User: How does this starting nanobody sit on its target, a response regulator from Alphaproteobacteria, or possibly one domain of it?

Target: MAKILLVEDDPRIASFVTRGLKAEGHMLDIAGNGQTAMAMMRKADYPLVILDRMLPDFDGVTVCRQMRSENITARVLMLTARDA

Starting design: DVQLVESGGGLVQPGGSLRLSCAASGRTVSSYAVGWFRQAPGKAREFVVAILADGDTFDAVSLEGRFTISRDNAKNTVYLQINSLRPEDTAVYYCASDGGREYYAFNLEPGYDYWGQGTLVTVSS

Predicted starting complex, target first:
Amino acid sequence: MAKILLVEDDPRIASFVTRGLKAEGHMLDIAGNGQTAMAMMRKADYPLVILDRMLPDFDGVTVCRQMRSENITARVLMLTARDA
Amino acid sequence: DVQLVESGGGLVQPGGSLRLSCAASGRTVSSYAVGWFRQAPGKAREFVVAILADGDTFDAVSLEGRFTISRDNAKNTVYLQINSLRPEDTAVYYCASDGGREYYAFNLEPGYDYWGQGTLVTVSS
């Protein structure tokens, strides 16, 4: 029922997360950068956003701040790589 | 053995300020994420703020910037500065550090493997 937005530009990480979430029965949309993610969140209601801190256009913290400034109330899971 | 010890909690007046300390042993705080969480009576423990190994910080938006994290590498200690204290800030405050995984969530409890005992902050009403 609930649709999750994954914001991740690395296709290997996106594929891994997608497989895990679909195996648990979740619907998933994927955005490869922060601007695309914001556009998608303006058009659809996502109860959960999985957000990589390192994106090609913004850092994920900037996306999170923009979400809040636009009153997008999705829960955010912030991901990072140790070696990023 | 990684150990985290919080200190600095106590009774404070509304509108006041307080600085909590998280002294670490068994790891270098600048090489890992350190986060602060809090648990108010009858509520789930919630994320407050984190500092990542590269020095980047991320705070819970609902706390309106009143909570600031900093790191003193020479003392291997992380601080939580709490300003404009309100009665709803009454909670046990915990510091936590990540488990060294290559990829982890830094704004949620499961992203952290090592936890301190907590320090109580009480804001008089």
């Amino acid at each position: 029922m609930a649709k999750i937005l994954l914001v991740e530009d690395d296709p290997r990480i996106a594929s891994f997360v997608t497989r895990g979430l679909k195996a648990e029965g979740h619907m998933l949309d994927i955005a490869g950068n922060g601007q695309t993610a914001m556009a998608m969140m303006r058009k659809a209601d996502y109860p959960l956003v999985i957000l990589d801190r390192m994106l090609p256009d913004f850092d994920g913290v900037t996306v999170c701040r923009q979400m809040r400034s636009e009153n997008i109330t999705a829960r955010v899971l912030m991901l990072t790589a140790r070696d990023a | 053995d990684v150990q985290l010890v919080e200190s600095g909690g106590g009774l404070v007046q509304p509108g006041g300020s307080l600085r909590l300390s998280c002294a670490a042993s068994g790891r270098t705080v600048s090489s890992y994420a350190v986060g602060w969480f809090r648990q108010a009576p009858g509520k789930a423990r919630e994320f407050v703020v984190a500092i990542l190994a590269d020095g980047d910080t991320f705070d819970a938006v609902s706390l309106e910037g009143r909570f600031t994290i900093s790191r003193d590498n020479a003392k291997n200690t992380v601080y939580l500065q709490i300003n404009s204290l309100r009665p709803e800030d009454t909670a046990v405050y915990y510091c936590a550090s990540d488990g060294g995984r290559e990829y982890y969530a830094f704004n949620l409890e499961p992203g952290y493997d090592y936890w301190g005992q907590g320090t109580l902050v009480t804001v008089s009403s």

Advisor: All structures and binding effects here are computed, and none has been checked by experiment. Numbering is sequential along each chain, with no antibody scheme.

The binder's CDR3 runs along a target strand, with Phe106, Tyr104 and Glu102 pairing backbone to backbone with target Met78, Thr80 and Arg82. Binder Asp98 also forms a salt bridge with that arginine. In CDR2, Asp54 and Asp56 form salt bridges with target Arg53, while Phe58 rests against target Val61, Cys64 and Met78.

User: What does the binder substitution Asp54Lys do?

Advisor: It reverses a charge paired with target Arg53. Computed binding is about unchanged, and the start remains the running best. The lysine touches target Ala84 instead, which suggests this salt bridge is dispensable.

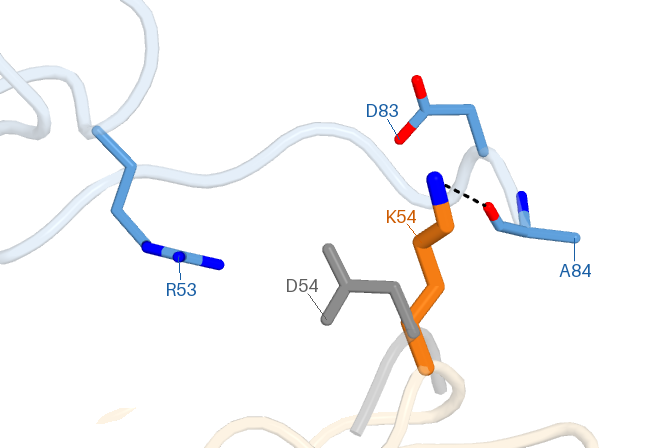
Asp54Lys near target Arg53 and Ala84, with the old side chain gray, the new one orange and target residues blue. In every panel, a dashed line is a polar contact in that particular model; the discussion ignores those that don't recur across predictions.

User: What about Asp59Gln together with Ala105Val?

Advisor: Binder Asp59 has no steady target contact, while Ala105 touches target Leu77. The variant is a better predicted binder and becomes the running best. Gln59 also lacks a steady partner, Val105 still meets Leu77, and binder Tyr32 loses its packing against target Arg82. Valine may cover the leucine more fully, but the trial cannot credit either substitution alone.

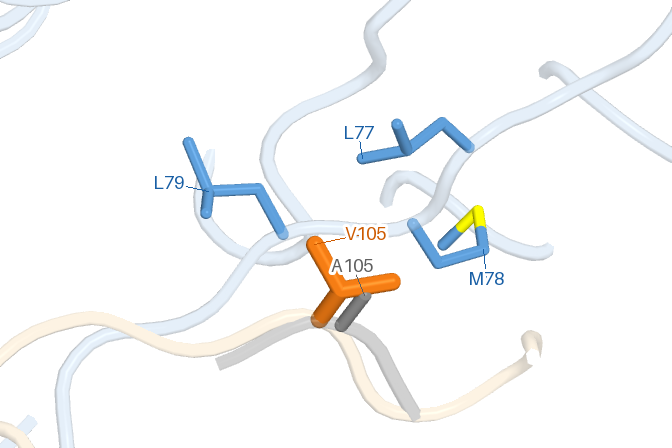
Ala105Val beside target Leu77, Met78 and Leu79.

User: With that pair carried forward, how does Leu108Phe fare?

Advisor: Leu108, in CDR3, lies against target Leu77. Computed binding stays about level, so leucine is kept. The ring meets the same residue and binder Tyr32 regains its contact with target Arg82; either hydrophobic side chain seems to serve here.

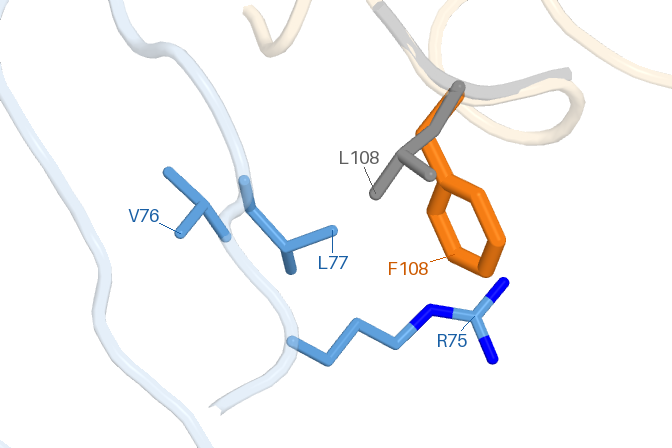
Leu108Phe beside target Arg75, Val76 and Leu77.

User: And Tyr104Asn?

Advisor: Tyr104 shares a backbone hydrogen bond with target Thr80 and leans on both Thr80 and Arg82. Computed binding goes down sharply, and tyrosine stays. The variant cannot be placed reliably, so its contacts are unknown. A small polar residue may be poor at supporting this strand-like stretch.

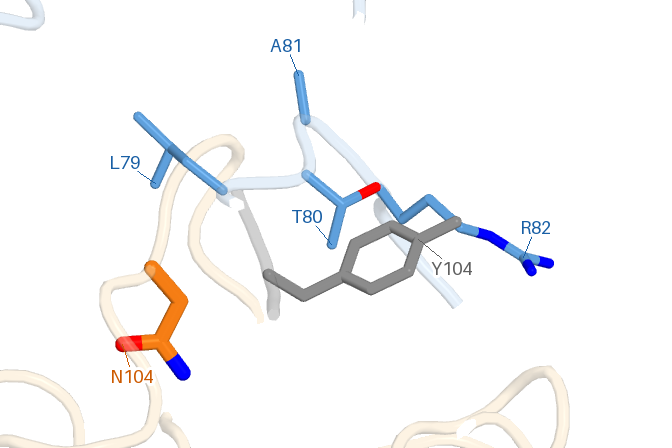
Tyr104Asn alongside target Leu79 through Arg82.

User: What happens with Phe58Leu plus Tyr103Ala?

Advisor: In the running best, Phe58 touches target Val61, and Tyr103 touches target Ile13 and Ala81. This is a much poorer predicted binder and is dropped. No dependable binding arrangement emerges. Removing both rings probably strips away hydrophobic packing, though their shares cannot be separated.

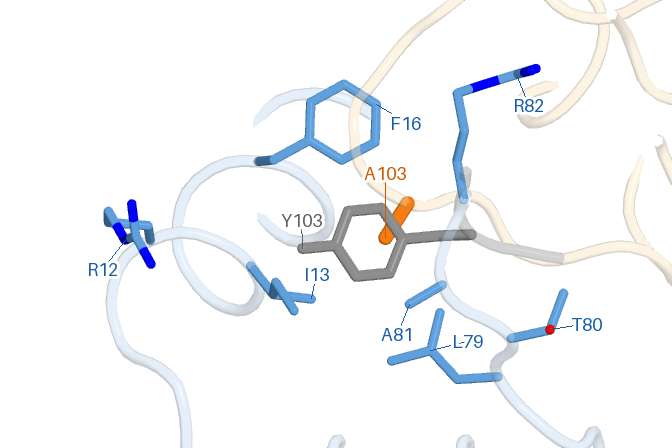
Tyr103Ala among target Ile13, Phe16 and Ala81.

User: How about Asp56Asn?

Advisor: Asp56 forms a salt bridge with target Arg53. Computed binding falls a long way, so the substitution is discarded. The binder's placement becomes uncertain. Asparagine has a similar shape but no charge, and likely gives up the attraction to arginine with nothing in return.

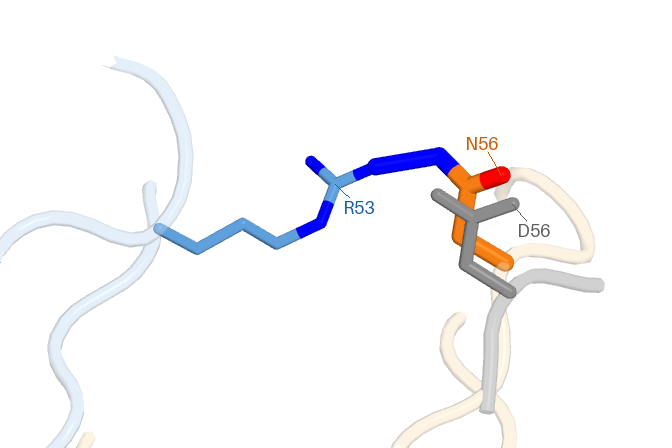
Asp56Asn next to target Arg53.

User: What comes of combining Gly100Ala and Phe106Leu?

Advisor: Gly100's backbone hydrogen-bonds to target Arg82. Phe106, besides its backbone pairing, nestles among target Arg53, Met78, Leu79 and Thr80. The pair makes a far poorer predicted binder and is not kept. There is no trustworthy pose to inspect. Alanine might restrict the loop, leucine might underfill the ring's space, or both.

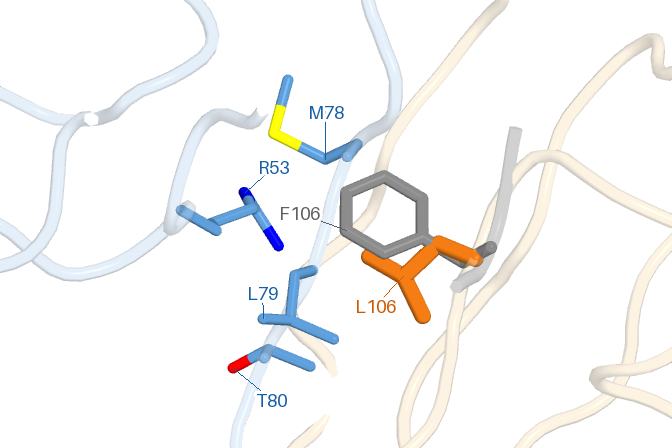
Phe106Leu among target Arg53, Met78, Leu79 and Thr80.

User: What does Tyr32Met do in CDR1?

Advisor: Tyr32 only grazes target Arg82 in the running best. Computed binding goes down steeply, and tyrosine is retained. The variant has no settled position on the target, an effect that so faint a contact does not explain.

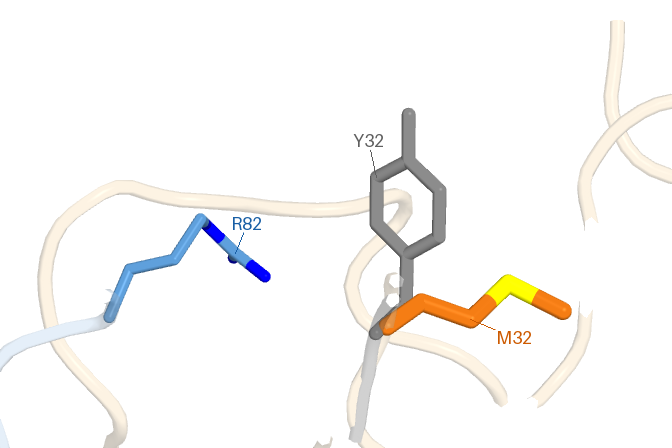
Tyr32Met near target Arg82, with the variant laid onto the earlier design's pose.

User: And Leu52Gln with Val105Trp?

Advisor: Leu52, in CDR2, rests on target Arg53, and Val105 on target Leu77. The result is a much poorer predicted binder, so neither is carried forward. Its docking is unclear. Tryptophan could crowd the strand pairing, or glutamine could weaken the packing along the arginine.

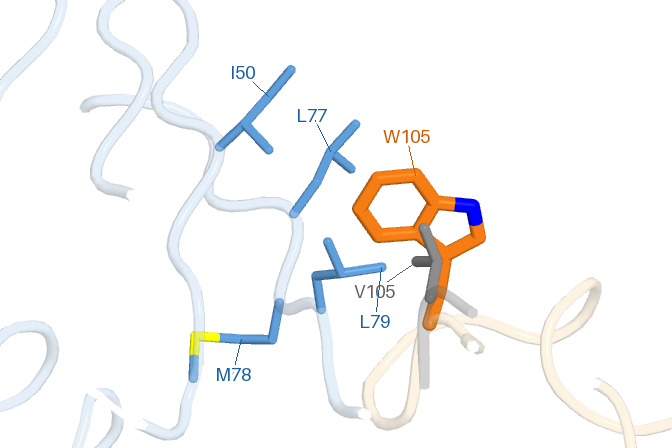
Val105Trp near target Ile50, Leu77 and Leu79.

User: How does Tyr32Phe fare?

Advisor: This removes just the hydroxyl from the tyrosine that brushes target Arg82. Computed binding drops heavily, leaving the running best as it is. Again no reliable pose emerges. Since neither methionine nor phenylalanine stands in for tyrosine, the hydroxyl may help organize the binder's own loops, but the target contacts do not show this.

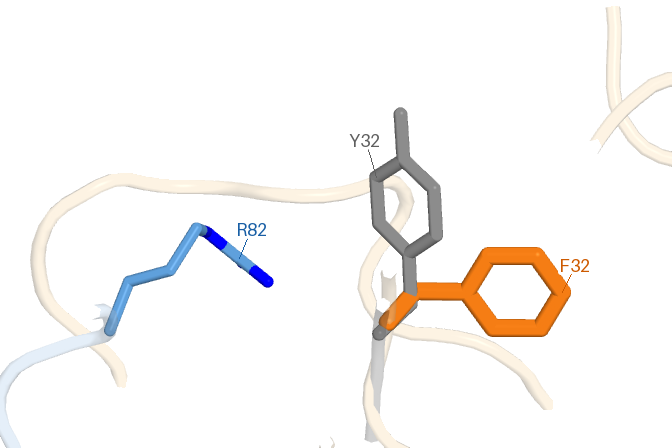
Tyr32Phe near target Arg82, overlaid on the earlier design's pose.

User: What about Asp56Tyr?

Advisor: Asp56 still pairs with target Arg53. Computed binding goes up, making this the running best. Tyr56 lies against target Arg53 and Asp59 and hydrogen-bonds to that aspartate, while binder Leu52 gains contact with target Thr80. An aromatic ring can lie along an arginine while its hydroxyl reaches a carboxylate, which plausibly more than repays the lost salt bridge.

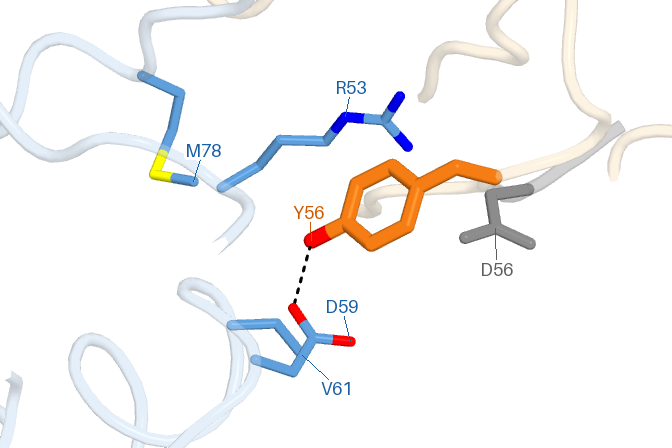
Asp56Tyr among target Arg53, Asp59, Val61 and Met78.

User: With Tyr56 in place, what does Leu108Lys do?

Advisor: Leu108 still covers target Leu77. The lysine variant is a far poorer predicted binder and is set aside. It cannot be positioned with confidence, perhaps because a charged side chain is costly to bury against a hydrophobic surface.

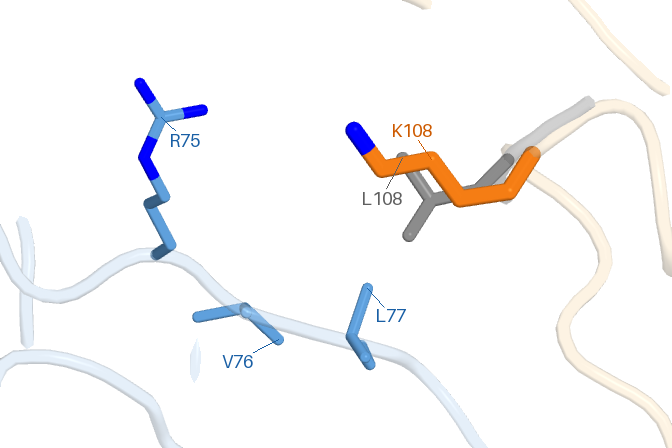
Leu108Lys beside target Arg75, Val76 and Leu77.

User: And Tyr103Ser?

Advisor: Tyr103 now touches target Ile13 and Phe16, in a helix, as well as Ala81. Computed binding goes far down, so tyrosine stays. The new contacts are uncertain, but serine is probably too short and polar to cover this patch. Here the loss traces to position 103 alone.

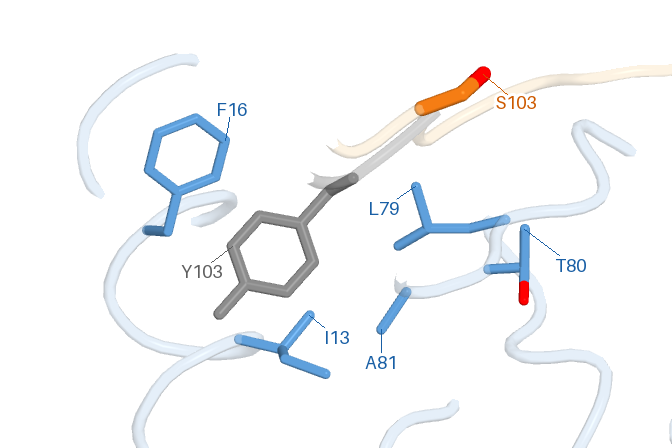
Tyr103Ser near target Ile13, Phe16 and Ala81, overlaid on the earlier design's pose.

User: What happens with Tyr104Val?

Advisor: Tyr104 has its backbone bond to target Thr80 and its packing against Thr80 and Arg82. The variant is a comparable predicted binder, and the running best is unchanged. Val104 keeps the bond but loses the packing, while the binder's framework Val61 gains contacts with target Cys64 and Arg65. Valine favors extended strands more than asparagine does, so backbone shape may matter more here than the ring.

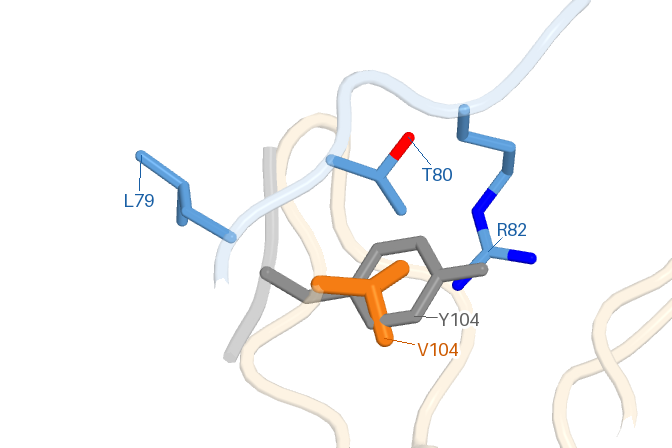
Tyr104Val alongside target Leu79, Thr80 and Arg82.

User: How does Leu108Phe fare on the current running best?

Advisor: Leu108's partner remains target Leu77. This time the variant is a better predicted binder and becomes the running best. Phe108 meets the same leucine, possibly with a broader surface. The background differs from the earlier trial only by Tyr56, and the contacts do not explain why the outcomes differ.

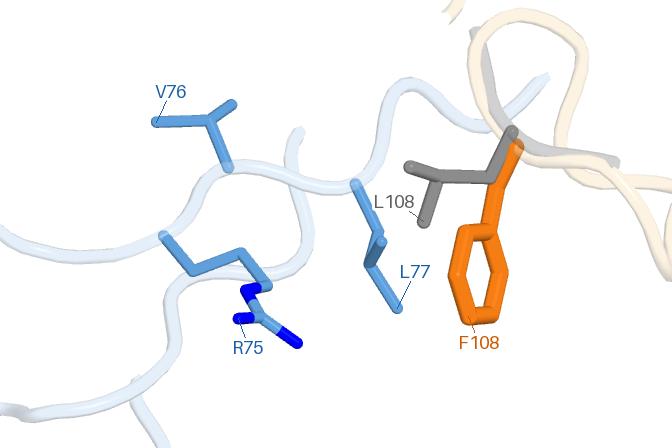
Leu108Phe next to target Arg75, Val76 and Leu77.

User: Keeping Phe108, what about Tyr56Asn?

Advisor: Tyr56 touches target Arg53 and Asp59, hydrogen-bonding to the latter. Computed binding goes down markedly, and Tyr56 is kept. Asn56 still touches the arginine but no longer reaches the aspartate. Binder Phe58 also loses target Cys64, and binder Tyr103 loses target Phe16. Asparagine seems to fall short because it offers neither aspartate's charge nor tyrosine's reach.

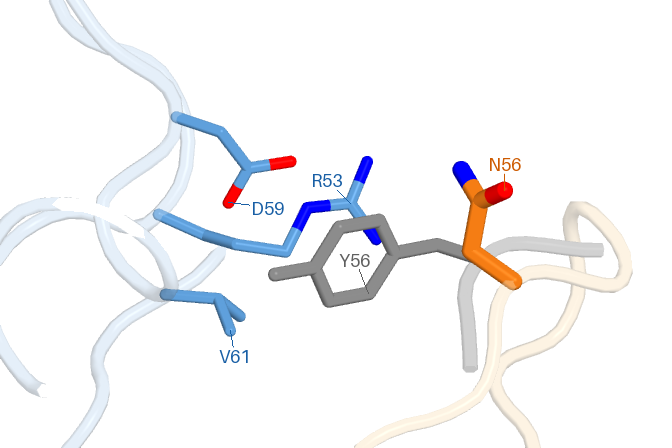
Tyr56Asn near target Arg53, Asp59 and Val61.

User: What do Phe58Leu and Val105Thr do together?

Advisor: Phe58 sits against target Val61, Cys64 and Met78, and Val105 against target Leu77. They give a much poorer predicted binder, and both are dropped. The model offers no firm placement. Either a smaller side chain at 58 or a hydroxyl at 105 could weaken nonpolar packing, but neither is tested alone.

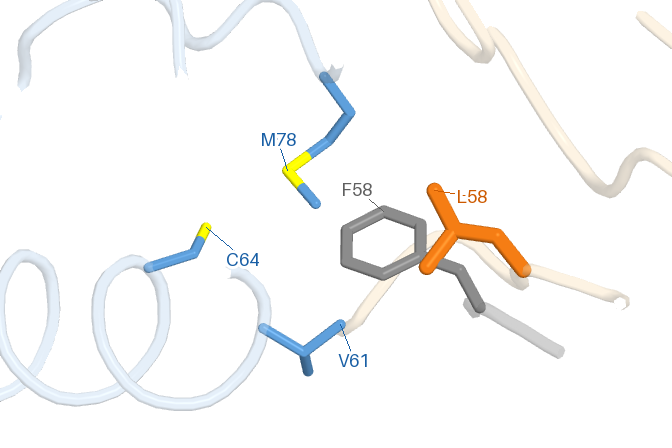
Phe58Leu facing target Val61, Cys64 and Met78.

User: And Tyr103Gly?

Advisor: This deletes the side chain spanning target Ile13, Phe16 and Ala81. Computed binding falls steeply, so the running best stands. No convincing pose results. Glycine may loosen the loop, but the similar outcome with serine points to the missing ring.

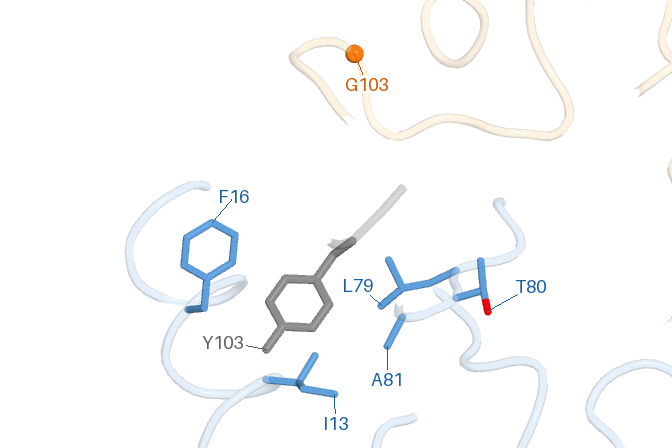
Tyr103Gly near target Ile13, Phe16 and Ala81, overlaid on the earlier design's pose.

User: What does Asn107Trp do?

Advisor: Asn107 hydrogen-bonds to the backbone of target Val76 and Met78 and touches Leu77 and Met78. The variant is a far poorer predicted binder and is not adopted. Where it would sit is unresolved. Tryptophan probably cannot reproduce the bonds of a compact amide, which both donates and accepts, and its bulk may push the loop off the strand.

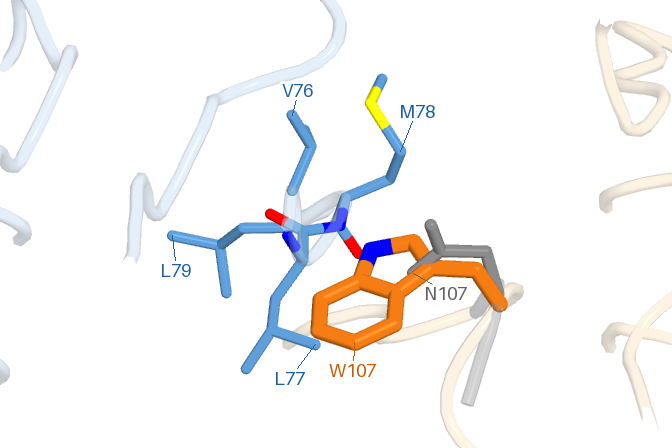
Asn107Trp beside target Val76 through Leu79, overlaid on the earlier design's pose.

User: Which design is best overall?

Advisor: It is the one carrying Asp56Tyr, Asp59Gln, Ala105Val and Leu108Phe. It is a far better predicted binder than the start, though confidence in its modelled interface is moderate.

Final design: DVQLVESGGGLVQPGGSLRLSCAASGRTVSSYAVGWFRQAPGKAREFVVAILADGYTFQAVSLEGRFTISRDNAKNTVYLQINSLRPEDTAVYYCASDGGREYYVFNFEPGYDYWGQGTLVTVSS

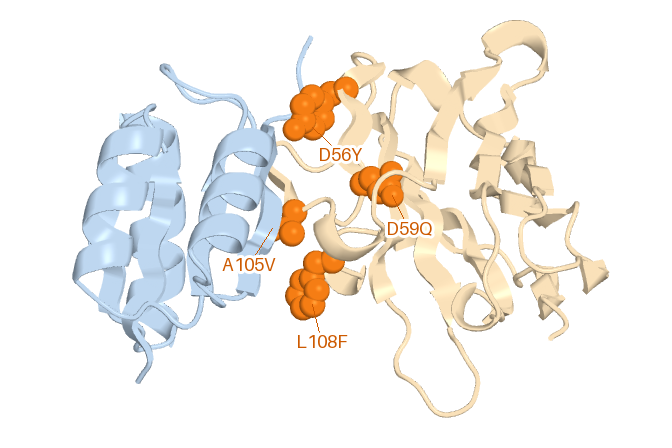
The whole final complex, with the target pale blue, the binder pale orange and side chains that differ from the start as orange spheres.

User: What does this target want from a binder?

Advisor: The predictions favor a CDR3 that hydrogen-bonds along the target backbone from Val76 to Arg82 and covers the nonpolar surface beside it. That means a large ring like tyrosine at binder position 103, a strand-friendly tyrosine or valine at 104, and a compact asparagine at 107. Over target Leu77, they favor hydrophobic residues: phenylalanine at 108 and probably valine at 105. Binder Phe58 and Phe106 look worth keeping, although the evidence comes from paired substitutions.

Near target Arg53 and Asp59, tyrosine is preferred at binder position 56, ahead of aspartate, while the charge at 54 seems to matter little. Binder Tyr32 is best left alone despite its slight contact. The predictions argue against asparagine at 56 or 104, small residues at 103, tryptophan's bulk at 107 and lysine's charge at 108.